Variants of a minibinder against a bacterial PC4 domain protein

The target was a bacterial transcriptional coactivator p15 (PC4) C-terminal domain-containing protein.

Target sequence: MEPIMEKQKEKPVHEIRLGRIKAVIWGNETDNGGFRHNVQIRRIYKDGDEWKQSDSFGRDDLPLVAKVADMAHTWIHERLQDKV

Starting binder sequence: GLPKLDEDSTVSELKEVMRADIKQLEKLRDVAIKRGDKRLAKRASDNIYYLKSALKYVEENPSKDDNDPEGKEILYDTIKYARELISEEELKLQ

Here is the predicted structure of the unmutated complex.
Amino acid sequence: MEPIMEKQKEKPVHEIRLGRIKAVIWGNETDNGGFRHNVQIRRIYKDGDEWKQSDSFGRDDLPLVAKVADMAHTWIHERLQDKV
Amino acid sequence: GLPKLDEDSTVSELKEVMRADIKQLEKLRDVAIKRGDKRLAKRASDNIYYLKSALKYVEENPSKDDNDPEGKEILYDTIKYARELISEEELKLQ
């Protein structure tokens, strides 16, 4: 019986937001029983009643992009560093 | 001290919290510059930028509903993370 594999689809494990810039952190188990994180950084905006995301950034977004990336790296590091 | 950060605050209330936090960070930055503490001055300047960017975005994209969930989340989360980056204790001791 292998229902666990079908029920373990990727879901975000964390999100960090500074203004309209968001880092979405995903997690997956590895083949060796470890754990790997992937990060998507998006600009969030509302179009009418619908939330949309963009993977392009204006000049003034870039300091926020840099900071959410740094914060995401720190968050991942702290979760991998369990008593060290 | 800094105003209390409340999840139930309106957009208008969160804007006022953000403005108060910006003022305190500007004082910290000025003190850091006068003391030659370049690292603290940069940290303060960066936090000011994060808060002002969020405030500008919400002001340029106003909602008629002062409980607009998106406006509240933008402001609340930015204040929360900025306060984690520079603690209230650091702000008060300057």

All structures and binding changes came from a model's predictions for each variant, and none was measured.

1. D37K/K64E reversed the charges of two binder loop residues, Asp37 and Lys64, neither of which touched the target consistently. The pair was predicted to leave binding about the same, and the starting design remained the parent. The new side chains made no lasting contact either, which probably explained why they were tolerated.

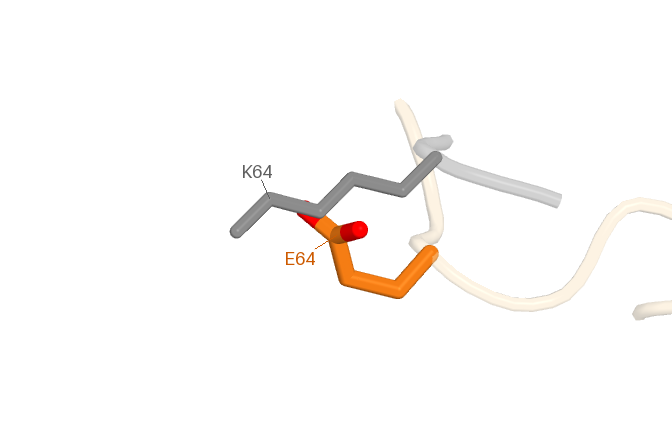
The K64E site, with the old side chain gray and the new one orange; target residues, blue in close-ups, were too distant to be drawn here. Throughout, dashed lines are the polar contacts of just the one model drawn; the text follows the consensus of the predictions, so the two can differ.

2. S53E replaced a serine in the binder's second helix that lay against target Leu64. The change was predicted to strengthen binding greatly, and this variant became the parent. Glu53 formed a salt bridge with target Arg20. The longer, acidic side chain probably helped by exchanging a small packing contact for a well-placed charge pair.

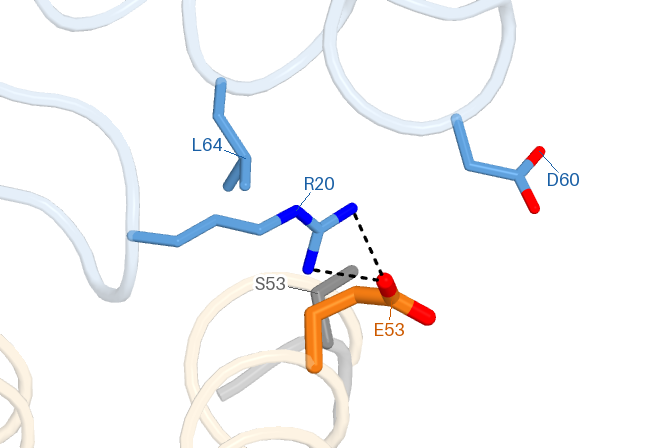
S53E with target Arg20, Asp60 and Leu64.

3. E70F put an aromatic ring in the binder's third helix, where Glu70 had formed a salt bridge with target Arg17 and touched target Ile44 and Trp51. The calculation disfavored it, and the parent was kept. Phe70 contacted only Trp51. Binder Asp77 took up a salt bridge with Arg17, while binder Asp68 lost its hydrogen bond to Trp51. An acidic side chain may have suited this spot near an arginine better than a bulky nonpolar one.

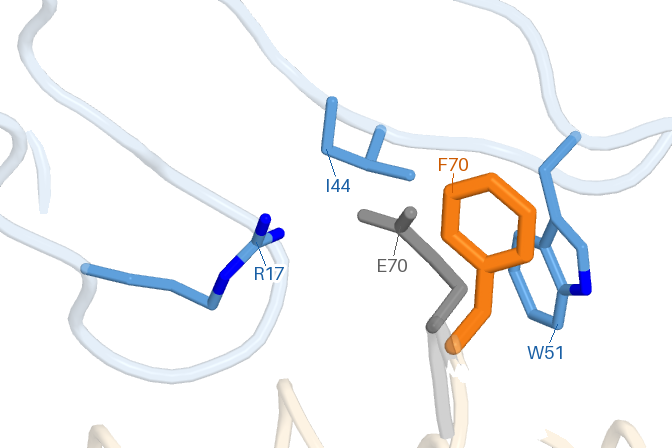
E70F with target Arg17, Ile44 and Trp51.

4. Y57F removed the hydroxyl from Tyr57, a second-helix residue that rested against target Arg20, Ile44 and Trp51 and hydrogen-bonded to the Ile44 backbone. This was predicted to stabilize the complex and was carried forward. Phe57 sat against target Arg20, Tyr45 and Trp51, and binder Ile74 and Thr78 gained contacts with target Arg17 and Leu18, respectively. The ring may have settled better without its hydroxyl, outweighing the lost hydrogen bond and the approach of binder Glu73 to the like-charged target Glu15.

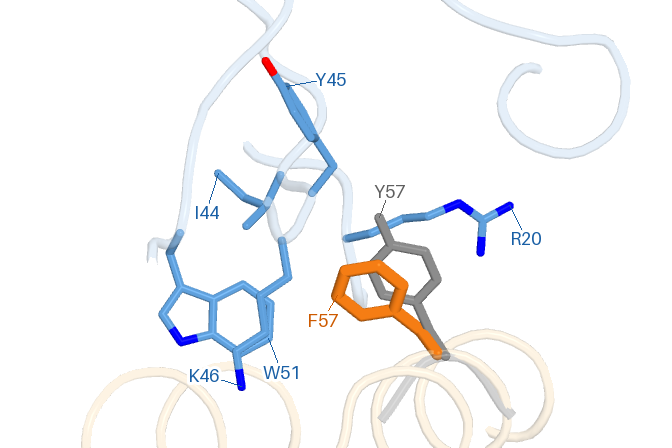
Y57F with target Arg20, Ile44, Tyr45, Lys46 and Trp51.

5. F57N exchanged the ring lying against target Arg20, Tyr45 and Trp51 for a small amide. Binding was predicted to weaken sharply, so Phe57 stayed. Asn57 reached only Arg20, and binder Glu53 lost its salt bridge to that arginine and lay against target Leu64 instead. The ring probably both covered the target's aromatic residues and helped hold Arg20 in place.

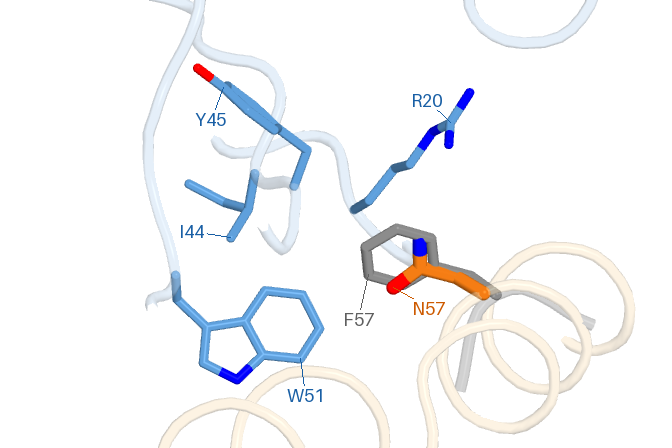
F57N with target Arg20, Ile44, Tyr45 and Trp51.

6. L85I altered the branching of Leu85, a third-helix residue in contact with target Lys67. The calculation showed no clear preference, and the change was not retained. Ile85 touched the same lysine, suggesting that either aliphatic side chain could rest along its hydrocarbon portion.

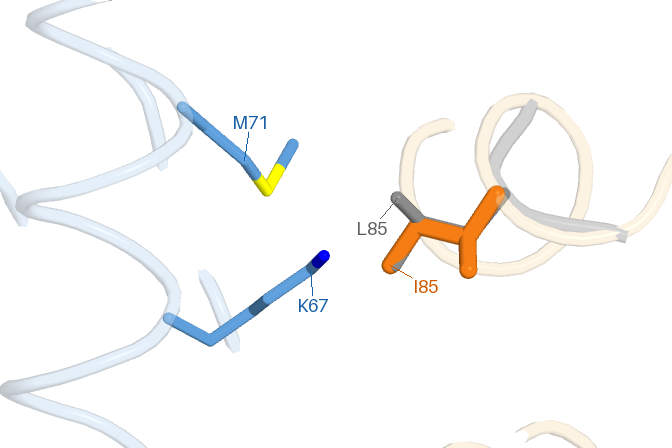
L85I with target Lys67 and Met71.

7. N61W/L85D changed binder Asn61, a loop residue lying against target Lys46 and Trp51, together with Leu85, which touched target Lys67. The combination was predicted to destabilize the complex and was set aside. Trp61 kept only the Trp51 contact, and Asp85 had no consistent partner, although binder Tyr81 now reached Lys67. In the binder loop, hydrogen bonds from the Pro62 backbone to Lys46 and from Asp68 to Trp51 were lost. A disturbed loop or the loss of nonpolar packing at position 85 could have been responsible, but neither change was tested alone.

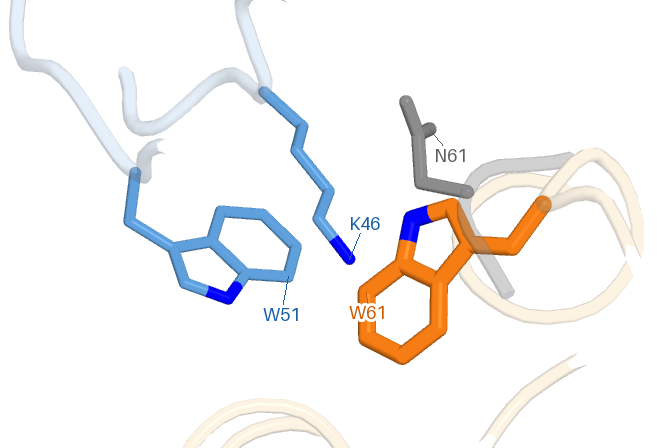
N61W with target Lys46 and Trp51.

8. Y81Q replaced a third-helix tyrosine that hydrogen-bonded to the backbone of target Glu15 and contacted target Ile16 and Met71. Predicted binding was essentially unchanged, and the parent stood. Gln81 lay against target Leu18 and Met71, while binder Asp77 gained a salt bridge with target Arg17. The new contacts may have offset the old ones, and a ring appeared dispensable here.

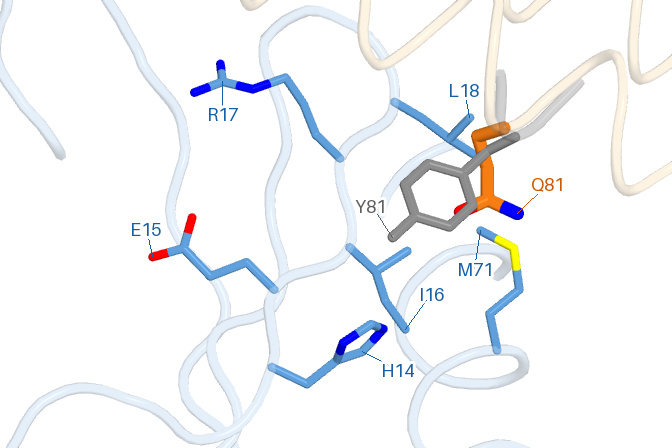
Y81Q with target His14 to Leu18 and Met71.

9. I74L reshaped a third-helix side chain that touched target Arg17, Gly19 and Trp51. The variant was neither favored nor disfavored by the calculation, and Ile74 was kept. Leu74 still met Arg17 and Gly19 but no longer Trp51, and binder Thr78 gained packing against Gly19. Binder Glu70 and Glu73 both lost their salt bridges to Arg17, which suggested that these charge pairs were not essential.

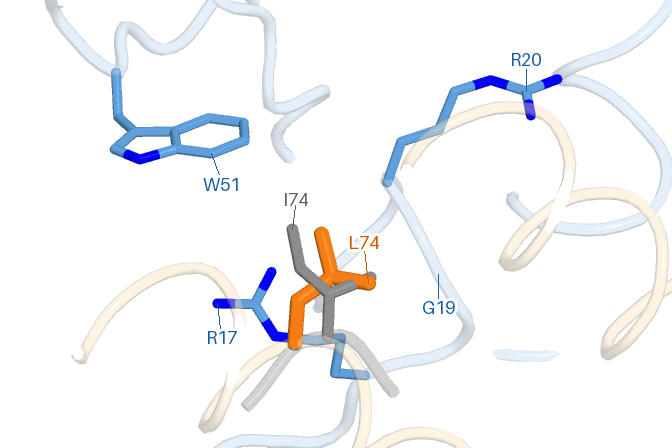
I74L with target Arg17, Gly19, Arg20 and Trp51.

10. Y50E introduced an acid in the second helix, where Tyr50 had lain against target Leu18, Leu64 and Lys67. It was predicted to destabilize the complex severely and was dropped. Glu50 retained only Leu18, and the contacts of binder Ile74 with target Arg17 and of binder Leu85 with Lys67 disappeared. A carboxylate was probably a poor substitute for a broad ring on this largely nonpolar surface, even with a lysine nearby.

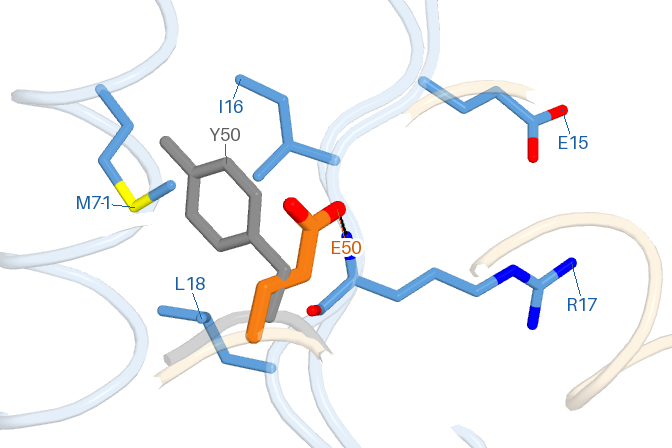
Y50E with target Glu15 to Leu18 and Met71, the parent superimposed on the variant's pose.

11. Y50Q placed a neutral amide at the same site, again removing the ring that contacted target Leu18, Leu64 and Lys67. The calculation strongly disfavored this variant, and Tyr50 remained. Gln50 hydrogen-bonded to the backbone of target Arg17 and touched target Leu18 and Met71, but no longer reached Leu64 or Lys67. Hydrogen bonds from binder Asp68 and Tyr81 to the target were also lost. Because both acid and amide fared badly, the missing ring was a likelier cause than charge alone.

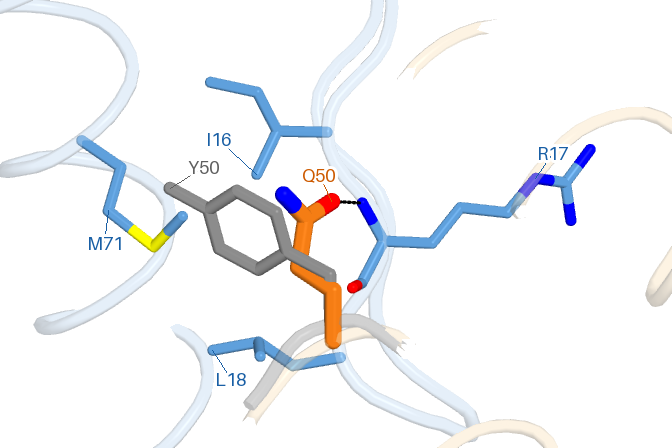
Y50Q with target Ile16, Arg17, Leu18 and Met71, the parent superimposed on the variant's pose.

12. E70D shortened the binder acid that paired with target Arg17 and rested against target Trp51. The predicted stability of the complex hardly moved, so the parent was unchanged. Asp70 lacked the salt bridge but kept the Trp51 contact and hydrogen-bonded to that residue, while binder Asp68 ceased to do so. Position 70 thus seemed to accept either acid, perhaps because each could make a polar contact unavailable to phenylalanine.

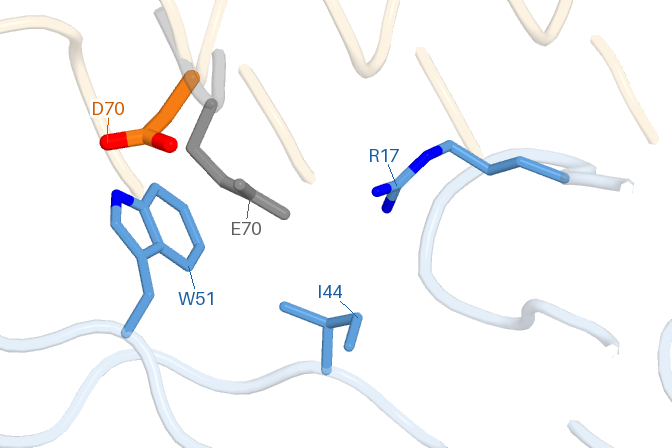
E70D with target Arg17, Ile44 and Trp51.

13. F57K substituted a flexible, positively charged side chain for the binder ring that touched target Arg20, Tyr45 and Trp51. The change was predicted to weaken binding greatly and was not adopted. The model could not place this variant reliably on the target, so no new contacts could be assigned. Lost aromatic packing and repulsion from Arg20 were plausible causes.

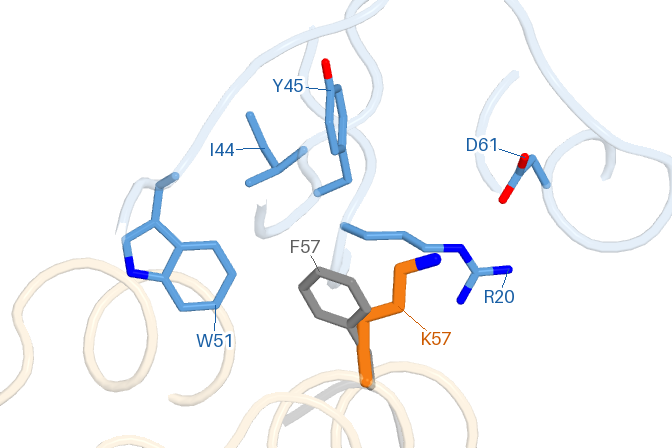
F57K with target Arg20, Ile44, Tyr45, Trp51 and Asp61, the variant superimposed on the parent's pose.

14. S63Y enlarged a binder loop serine that only grazed target Lys46. It was disfavored by the calculation, and Ser63 was retained. Tyr63 likewise made only marginal contact with Lys46, while binder Asp77 gained a salt bridge with target Arg17 and binder Thr78 gained packing against target Gly19. These contacts did not explain the result.

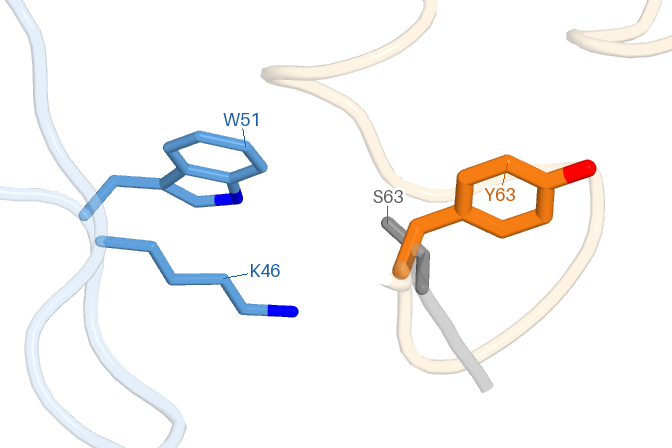
S63Y with target Lys46 and Trp51.

15. E53D/S63D shortened binder Glu53, the salt-bridge partner of target Arg20, and put an acid in place of Ser63, which brushed target Lys46. A large destabilization of the complex was predicted, and the parent was kept. Asp53 still paired with Arg20, and Asp63 added a salt bridge with Lys46, so the contacts offered no explanation. The shorter acid may have strained the pairing, or the loop may have preferred serine, but the two effects could not be separated.

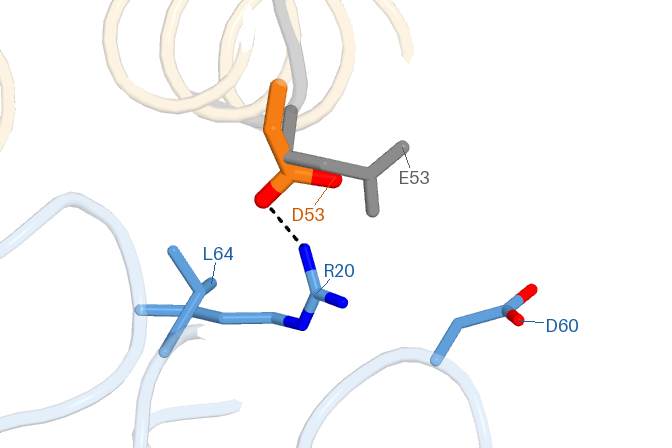
E53D with target Arg20, Asp60 and Leu64.

16. Y81N/L85I changed two residues of the third helix. Tyr81 had hydrogen-bonded to the backbone of target Glu15 and touched target Ile16 and Met71, while Leu85 had contacted target Lys67. Together the changes were predicted to strengthen binding, and the variant became the parent. Asn81 hydrogen-bonded to the backbone of target Arg17 and stayed against Met71, and Ile85 reached both Lys67 and Met71. Since L85I alone had been neutral, the gain probably arose from the fit of Asn81 against the target strand, or from the two changes acting together.

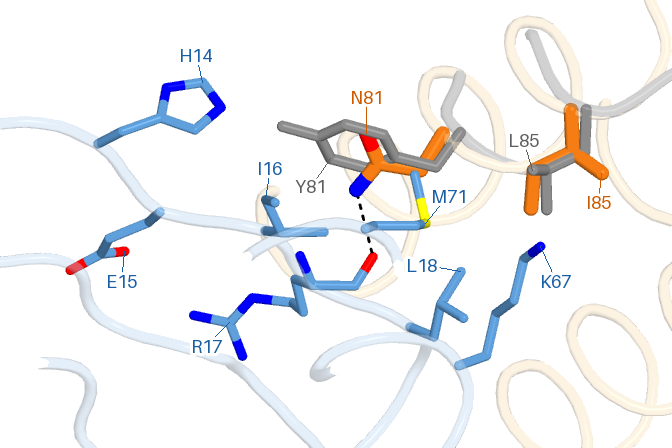
Y81N/L85I with target His14 to Leu18, Lys67 and Met71.

The best design overall was variant 16, which carried S53E/Y57F/Y81N/L85I. Its interface was modelled with confidence, and it was predicted to bind far more strongly than the starting design.

Final binder sequence: GLPKLDEDSTVSELKEVMRADIKQLEKLRDVAIKRGDKRLAKRASDNIYYLKEALKFVEENPSKDDNDPEGKEILYDTIKNAREIISEEELKLQ

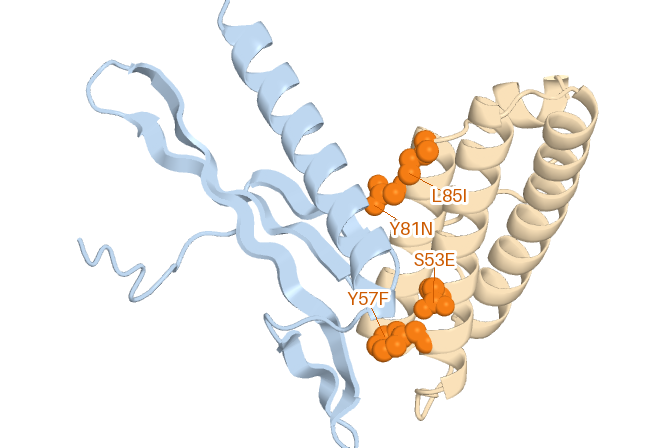
The whole final complex, with the target pale blue, the binder pale orange and the side chains that differ from the start shown as orange spheres.

For this target, the predictions depended most on three positions in the binder's second helix. They favored tyrosine at 50, covering target Leu18, Leu64 and Lys67; glutamate at 53, paired with target Arg20; and an aromatic ring at 57, preferably phenylalanine, against target Arg20, Ile44, Tyr45 and Trp51. In the third helix they favored asparagine at 81, bonded to the target backbone, combined with isoleucine at 85 beside target Lys67 and Met71. Either acid was accepted at binder position 70, and either isoleucine or leucine at 74.

The calculation strongly disfavored nonaromatic polar or charged replacements at binder positions 50 and 57, as well as the E53D/S63D pair. It also disfavored phenylalanine at 70, tyrosine at 63 and the N61W/L85D pair. An added salt bridge or hydrogen bond did not guarantee a predicted gain, and the favored designs combined well-placed polar contacts with intact aromatic packing at 50 and 57.